# An antibody Fv against an HxlR-family transcriptional regulator

The antibody covered a surface of the target, an HxlR-family DNA-binding transcriptional regulator, where β-strands lay between two helical stretches. The site mixed charged side chains with small hydrophobic patches.

Target sequence: MRKPVETATRVCPVEVATAVLGGAWKLTIVKHLLEKPYRYGQLCRALPLAPPRSLTRQLRELEEDGIVRREVYAEVPPKVEYSLTPLGDSLAPIVDQINAWGKSYPQ

Starting Fv: VH: QVQLVQSGAEVKKPGASVKVSCKASGYNVLLYEMHWVRQAPGQGLEWMGRIDLFRGRTKYAPRLQDRVTMTRDTSTSTVYMELSSLRSEDTAVYYCARDTNKIGAKLDYWGQGTTVTVSS VL: DVVMTQSPLSLPVTLGQPASISCKSSQSVVYSDDISLLNWFQQRPGQSPRRLIYEASKRDSGVPDRFSGSGSGTDFTLKISRVEAEDVGVYYCMQTFYPPPTFGQGTRLEIK

The predicted pose of the binder on its target:
């Protein structure tokens, strides 16, 4: 368990959710993966404002937190595929509500 | 308490099918995956496939994918593994085992095993 | 598929003495610098497998500290510092880095 998540478990459930989902790109990554699995390059194109290093770090954190599955197939060249775990899939109604709220945000 | 309780032993003839159940309790089953692993007499462990209980998505071992089907019933927290076109080499103990979805910590709880005997 | 090779396949040990089991993978199973996706299981006679070690070196809850795992990449070792009678069984390594997950062929530990 990542330290920020472990620390949050001793505080409250909202802080657990923030520790797991916090970051510029994590909710957007989850939103895309709710539709279908992606390879890394497809995620880069889907999130063009995410610097590659930040995208890679946030994907790793999502994987360590049990939200994202990364599968590496031993073929030539190696195939790397990202998808949601069942825990990640359970975020669907939360992501839908966050997206709806974001649409209504004053611009 | 996490518990995985499997159905009882089965004796089948070659060419038949068998369906083994695994009832899960003691945790939120919708947030986890279940794997199936078998062990022929005196042999090692062979991974057969996995199923998630949330969406019912499956992944099967390539050697078995033509003959294995995994399903789940969320209302009873039960997963099923069905193996068709049985052969004598399918004689084994069949286990269900829980996947935590943590990258380095797989198969933390195992069912008691179900003996399937295929004989003519 | 990644092949996991265990040695020895049979390991007779005198009670109270150390035991060491090797597991080698045909490809690296390193996820990151500190993490190899390698598990160890114990199967006592007539029982289901029980996970002992995850991430190559981390003991599961309730596993005695006489069990330790080490190694990274392709070469892994399970050690028992002082073998006890209840340690009799078959030990399996398993990798989960490359689908499908694959097991070693097992090492039978016996008291001689």
């Amino acid at each position: 368990m990542r330290k920020p998540v472990e620390t949050a478990t001793r505080v409250c459930p909202v802080e657990v959710a923030t520790a797991v989902l916090g970051g510029a790109w994590k909710l957007t990554i989850v939103k895309h993966l709710l539709e279908k699995p992606y390879r890394y390059g497809q995620l880069c194109r889907a999130l063009p404002l995410a610097p590659p290093r930040s995208l890679t770090r946030q994907l790793r954190e999502l994987e360590e937190d049990g939200i994202v599955r990364r599968e590496v197939y031993a073929e030539v060249p190696p195939k790397v595929e990202y998808s949601l775990t069942p825990l990640g899939d359970s975020l669907a109604p939360i992501v839908d509500q966050i997206n709806a709220w974001g649409k209504s945000y004053p611009q | 308490q996490v518990q995985l309780v499997q159905s009882g032993a089965e004796v089948k003839k070659p060419g038949a099918s068998v369906k083994v159940s695994c009832k899960a309790s003691g945790y939120n089953v919708l947030l986890y995956e279940m794997h199936w692993v078998r062990q022929a007499p005196g042999q090692g462990l062979e991974w057969m496939g996995r199923i998630d209980l949330f969406r019912g998505r499956t992944k099967y071992a390539p050697r078995l994918q033509d003959r294995v089907t995994m399903t789940r019933d969320t209302s009873t927290s039960t997963v099923y593994m069905e193996l068709s076109s049985l052969r004598s080499e399918d004689t084994a103990v069949y286990y269900c085992a829980r996947d935590t979805n943590k990258i380095g910590a797989k198969l933390d709880y195992w069912g008691q095993g179900t003996t399937v005997t295929v004989s003519s | 598929d990644v092949v996991m090779t265990q040695s020895p396949l049979s390991l007779p040990v005198t009670l109270g003495q150390p035991a060491s089991i090797s597991c080698k993978s045909s490809q690296s199973v390193v996820y990151s610098d500190d993490i190899s996706l390698l598990n160890w299981f114990q199967q006592r006679p007539g029982q289901s497998p029980r996970r002992l070690i995850y991430e190559a070196s981390k003991r599961d809850s309730g596993v005695p500290d006489r069990f330790s795992g080490s190694g990274s990449g392709t070469d892994f070792t399970l050690k028992i510092s002082r073998v006890e009678a209840e340690d009799v069984g078959v030990y399996y390594c398993m990798q989960t880095f490359y689908p499908p997950p694959t097991f070693g062929q097992g090492t039978r530990l016996e008291i001689k």

Binder residues carry HC (heavy chain) or LC (light chain), and unprefixed residues belong to the target. Numbering is sequential along each chain and follows no antibody scheme. Initially, CDR-H1 and CDR-H2 met R69, E71 and the stretch from L84 to S90. CDR-L3 lay along E71 to A74, while CDR-L1 and CDR-H3 reached the helix carrying E63.

All structures and changes in binding described here came from computation, and none was measured. Each variant was built on the best design so far and compared with it.

## 1. HC L31V/R50E

HC L31V/R50E lowered predicted affinity. Valine at HC 31 rested against L87 as leucine had. The charge reversal at HC 50 exchanged a salt bridge to E71 and packing on R69 for a salt bridge to R69, while HC K59 left Y73 to pair with E71. That rearrangement was the likelier cost, although neither mutation was tested alone.

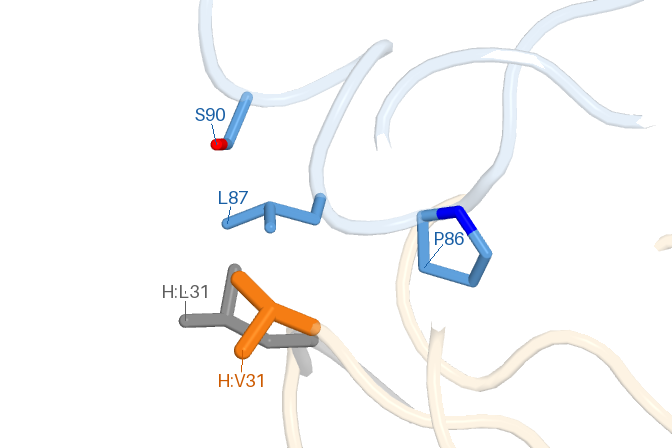
HC L31V near P86, L87 and S90, with the old side chain gray, the new one orange and target residues blue. Throughout, dashed lines are the polar contacts of just the one model drawn; the discussion ignores those that don't recur across predictions.

## 2. HC N101H/LC Y98D

The HC N101H/LC Y98D variant was predicted to bind worse. The histidine gained packing against L87, but the aspartate lost the tyrosine's hold on V72 and A74. Both HC K59 and LC P99 also lost contact with Y73. A short, charged side chain was probably a poor partner for this nonpolar patch.

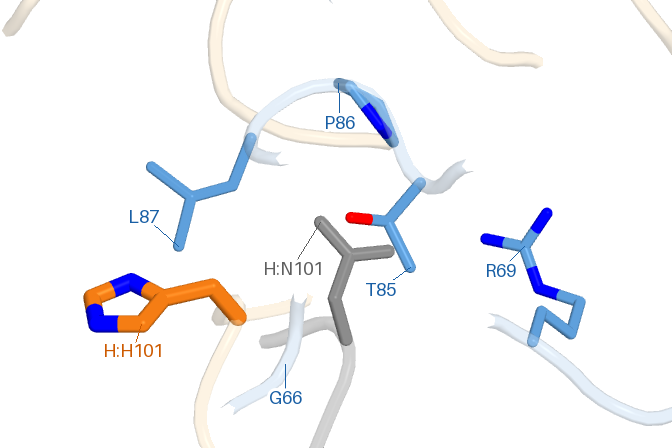
HC N101H with target G66, R69, T85, P86 and L87.

## 3. HC F54L/I103L

With HC F54L/I103L, predicted affinity stayed about the same, and the starting design remained in place. Leucine at HC 54 touched only D89, where phenylalanine had also covered P86 and S90. Leucine at HC 103 added E64 to the existing E63 contact. A loss and a gain may have cancelled.

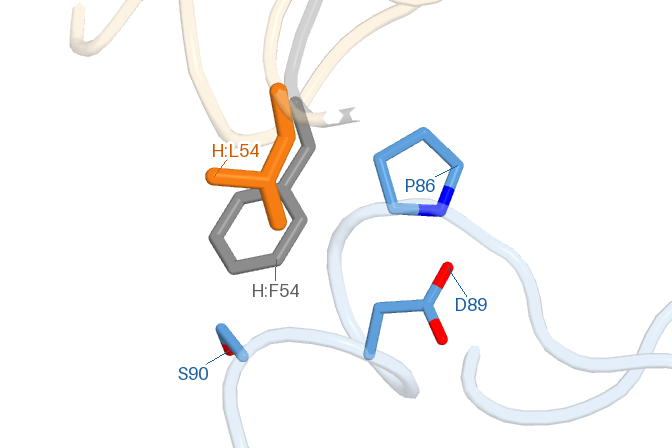
HC F54L beside target P86, D89 and S90.

## 4. HC K102R/LC P99V

Predicted affinity increased with HC K102R/LC P99V, and both mutations were carried forward. LC V99 kept the packing on E71 and Y73 and added a backbone-to-backbone hydrogen bond with V72. Proline has no amide hydrogen to donate, so replacing it plausibly let CDR-L3 pair with the target strand. HC R102 only grazed M1, and HC I103 loosened from E63.

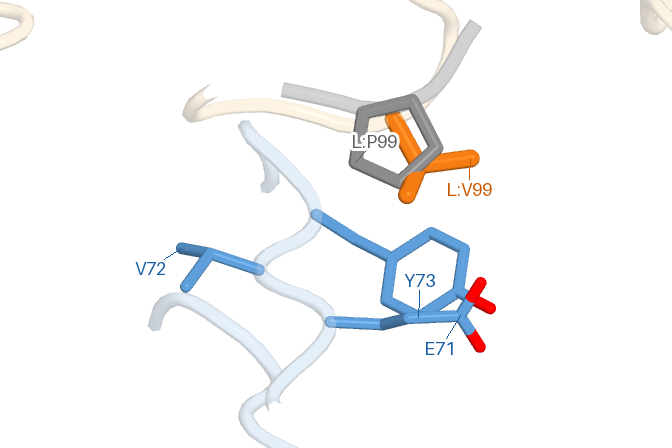
LC P99V along target E71, V72 and Y73.

## 5. HC Y32F/LC V99L

HC Y32F/LC V99L left predicted affinity essentially unchanged. Either ring at HC 32 merely brushed P86. LC L99 gave up packing on E71 but kept Y73 and the V72 hydrogen bond, and HC I103 returned to E63. This suggested that the backbone at LC 99 mattered more than the exact side chain.

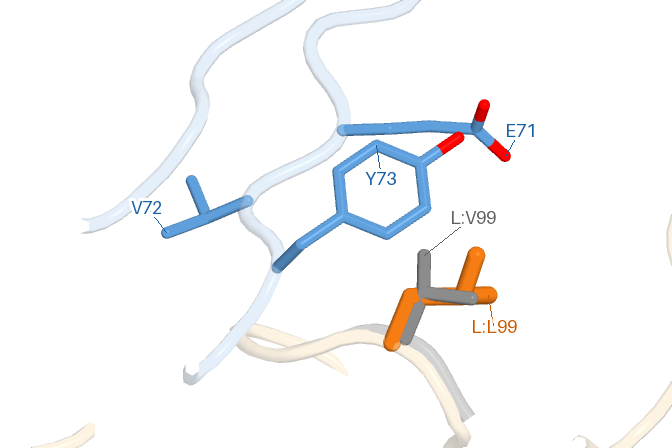
LC V99L with target E71, V72 and Y73.

## 6. HC N101D/LC Y31R

Predicted affinity was far lower for HC N101D/LC Y31R. LC Y31 had lain against R60, E63, E64 and R70, hydrogen-bonding to E63 and the R60 backbone. Arginine retained only a faint contact with E63, perhaps because the nearby target arginines repelled it. A new salt bridge from HC D101 to R69 did not rescue the variant.

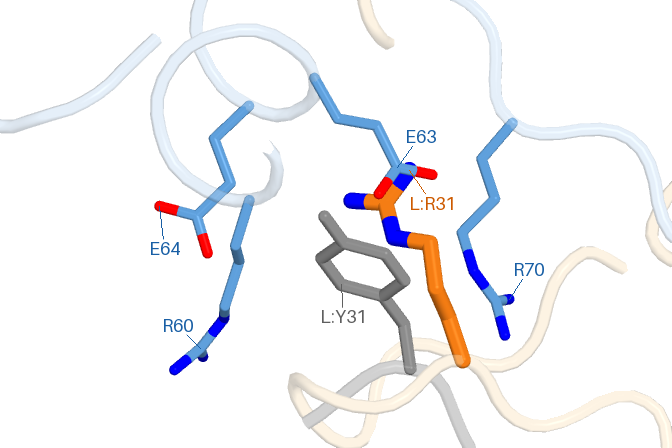
LC Y31R among target R60, E63, E64 and R70.

## 7. HC F54L/LC Y98F

HC F54L/LC Y98F was predicted to bind about as well as the best design so far. LC F98 covered V72 and A74 just as tyrosine had, implying that the hydroxyl was dispensable. HC L54 again lost P86 and S90 while keeping D89, at no evident net cost.

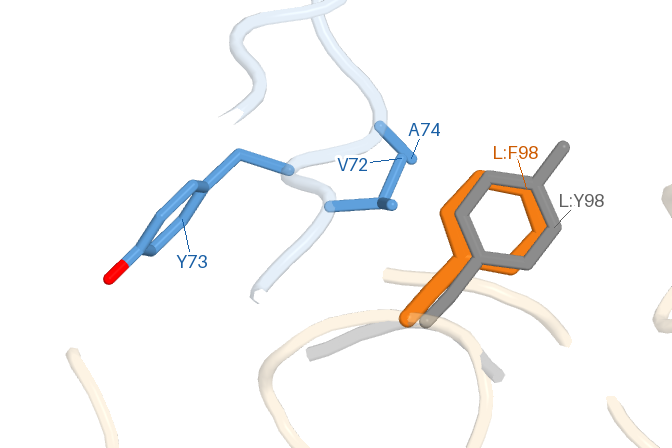
LC Y98F beside target V72, Y73 and A74.

## 8. HC Y32E/LC Y31Q

Predicted affinity held steady with HC Y32E/LC Y31Q. HC 32 remained marginal to P86. Glutamine at LC 31 lost the ring's packing and the R60 backbone bond but preserved the hydrogen bond to E63, and HC I103 regained its E63 contact. Set beside variant 6, this hinted that a neutral hydrogen-bond donor to E63 could suffice.

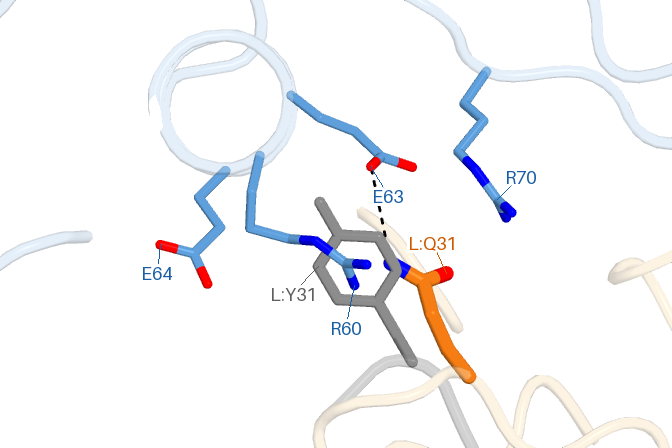
LC Y31Q with target R60, E63, E64 and R70.

## 9. HC I103L/A105V

HC I103L/A105V was predicted to bind better and became the best design so far. Leucine settled against E63 and E64, which isoleucine had only skimmed. Branching farther from the backbone may have helped it reach the glutamates' nonpolar stems. HC 105 had no stable target contact before or after, but an indirect contribution remained possible, especially as HC I103L had brought no net gain in variant 3.

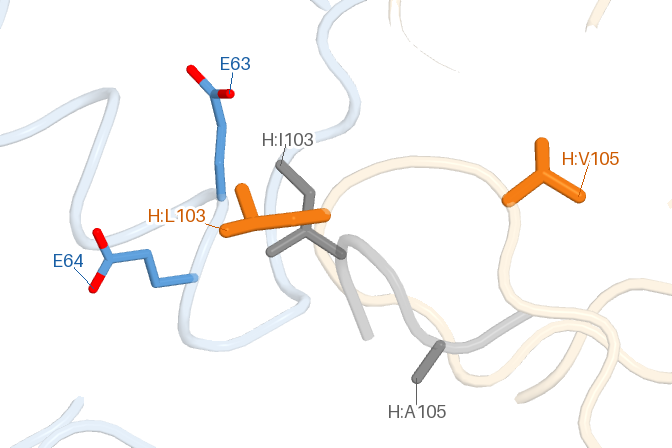
HC I103L/A105V with target E63 and E64.

## 10. HC Y32V/D52L

Predicted affinity decreased with HC Y32V/D52L. HC 32 stayed peripheral, while HC L52 added D89 to the P86 contact. Its neighbours shifted: HC R57 lost its hydrogen bond to the L84 backbone, HC R50 came off R69, and HC F54 traded D89 for S90 and P93. The leucine seemed to disturb a polar network worth more than the added packing.

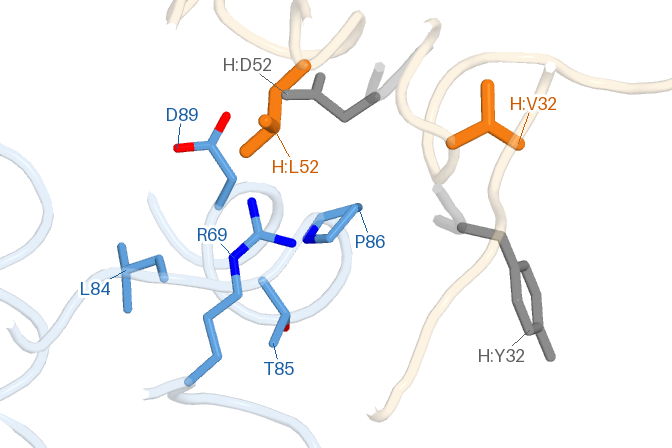
HC Y32V/D52L with target R69, L84, P86 and D89.

## 11. HC L103I/LC V99P

The double reversion HC L103I/LC V99P was predicted to bind far worse. Proline still lay against E71 and Y73 but lost the V72 backbone bond, and isoleucine scarcely reached E63. Because HC R102 and HC V105 remained, the result supported the importance of the reverted pair, without showing how the loss was divided.

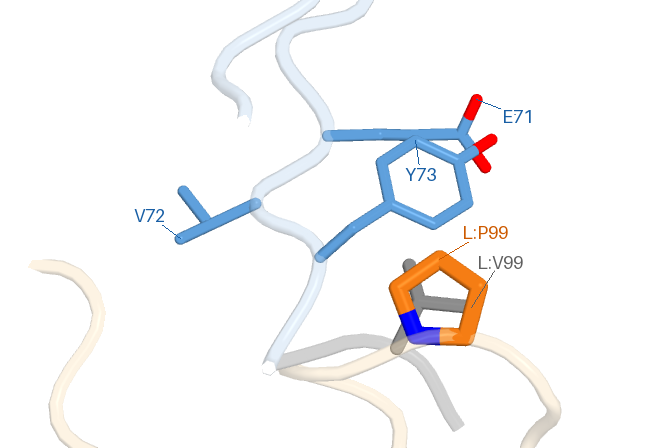
LC V99P along target E71, V72 and Y73.

## 12. HC R57K/K59A

Predicted affinity was higher with HC R57K/K59A, and both mutations were kept. Lysine at HC 57 preserved the D89 salt bridge and the L84 backbone bond, whereas alanine at HC 59 gave up a hydrogen bond to Y73. Nearby, HC F54 gained packing on P86, and HC D52 formed a salt bridge with R69, though it also approached the like-charged D89. Less bulk and positive charge may have let CDR-H2 sit more comfortably beside R69.

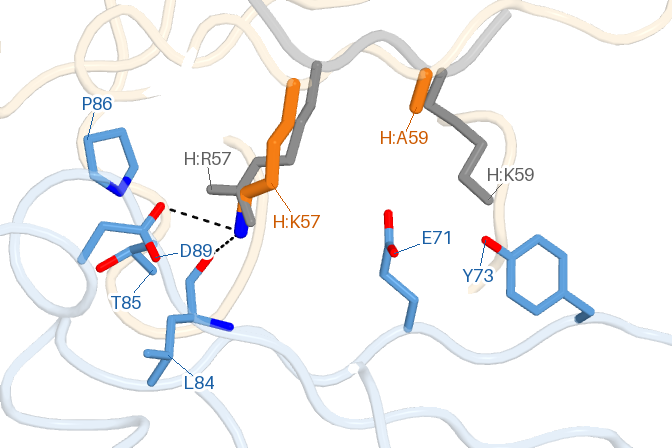
HC R57K/K59A with target E71, Y73, L84 and D89.

## 13. HC F54K/R102Y

HC F54K/R102Y caused a large decrease in predicted affinity. Lysine at HC 54 made no lasting contact where the ring had covered P86, D89 and S90. Tyrosine at HC 102 lay against M1, D65 and G66, whereas arginine had by then reached E64 and G66. HC D52 also lost R69 and P86, and LC S32 lost its hydrogen bond to R60. Uncovering P86 was a plausible cause, though the tyrosine may have contributed.

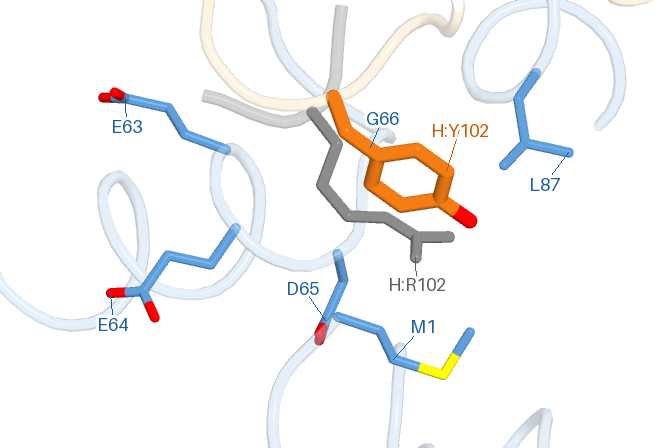
HC R102Y near target M1, E64, D65 and G66.

## 14. HC L30V/F54Y

HC L30V/F54Y made no clear difference to predicted affinity. Tyrosine reproduced the phenylalanine's packing on P86, D89 and S90, and HC 30 stayed at the fringe of P86. The hydrogen bond from LC S32 to R60 disappeared here too, so its loss alone was unlikely to explain variant 13.

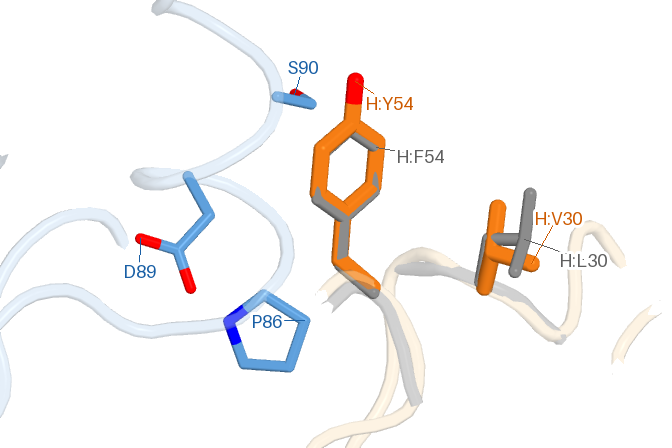
HC L30V/F54Y beside target P86, D89 and S90.

## 15. HC F54Y/LC V99T

For HC F54Y/LC V99T, predicted affinity was about level with the best design so far. The ring at HC 54 kept its contacts. Threonine at LC 99, like leucine earlier, lost packing on E71 while retaining Y73 and the V72 bond, again pointing to the backbone as the important feature.

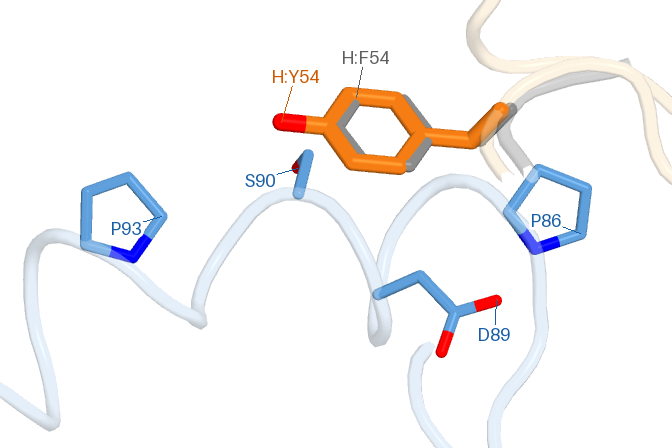
HC F54Y with target P86, D89, S90 and P93.

## 16. HC D52V/LC D33Q

HC D52V/LC D33Q was predicted to bind worse. Each mutation removed a salt bridge to a target arginine: HC D52 had paired with R69, and LC D33 with R60. The valine touched P86 and D89, but the glutamine found no stable partner. As in variant 10, a hydrophobic residue at HC 52 coincided with HC R50 losing its packing on R69, though either mutation could have caused the decrease.

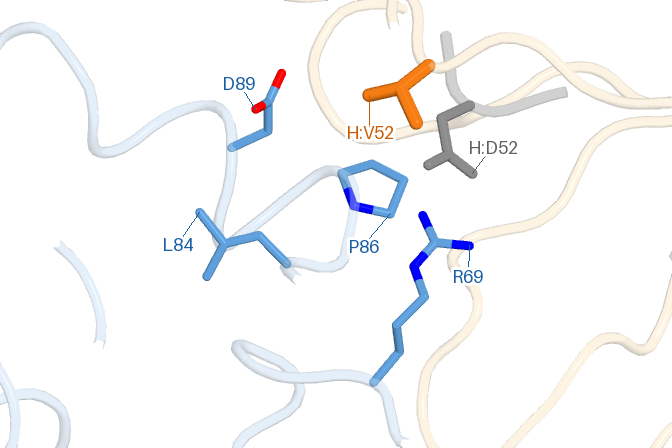
HC D52V among target R69, L84, P86 and D89.

## The final design

Variant 12 was the best overall, combining HC R57K/K59A/K102R/I103L/A105V with LC P99V. Its predicted affinity was far higher than that of the starting design, and its interface was modelled with confidence.

Final Fv: VH: QVQLVQSGAEVKKPGASVKVSCKASGYNVLLYEMHWVRQAPGQGLEWMGRIDLFRGKTAYAPRLQDRVTMTRDTSTSTVYMELSSLRSEDTAVYYCARDTNRLGVKLDYWGQGTTVTVSS VL: DVVMTQSPLSLPVTLGQPASISCKSSQSVVYSDDISLLNWFQQRPGQSPRRLIYEASKRDSGVPDRFSGSGSGTDFTLKISRVEAEDVGVYYCMQTFYVPPTFGQGTRLEIK

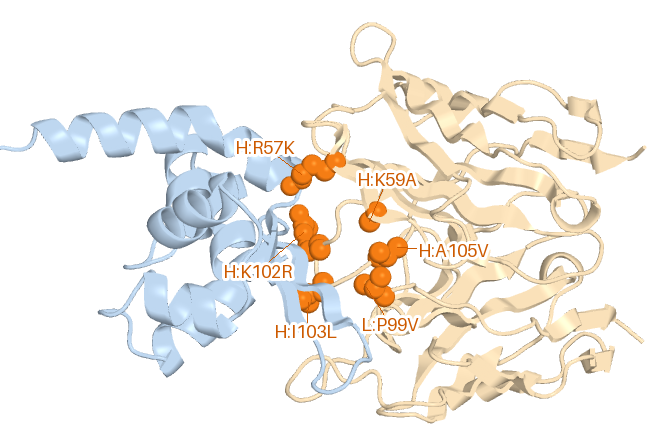
The whole final complex, with the target pale blue, the binder pale orange and side chains that differ from the start as orange spheres.

## What this target wants from a binder

Along the target strand, the predictions favored a backbone at LC 99 able to hydrogen-bond with V72. Valine, leucine and threonine all served, whereas proline did not. Next to it, they favored tyrosine or phenylalanine at LC 98 over aspartate to cover V72 and A74.

On the helix from R60 to E64, they favored leucine at HC 103 and a neutral donor to E63 at LC 31, either tyrosine or glutamine. The best design also kept LC D33 paired with R60, and HC R102 against E64 and G66.

Around R69 and D89, the preferred arrangement matched charges: acids at HC 33 and HC 52 for R69, HC R50 for E71, and HC R55 and HC K57 for D89, alongside a small, neutral HC 59. HC 54 covered P86 most fully with an aromatic ring, although leucine was tolerated.

The predictions argued against hydrophobic replacements for HC D52, charge reversal at HC 50, and positive charge at HC 54 or LC 31. Because mutations always came in pairs, these preferences for single positions remained inferences.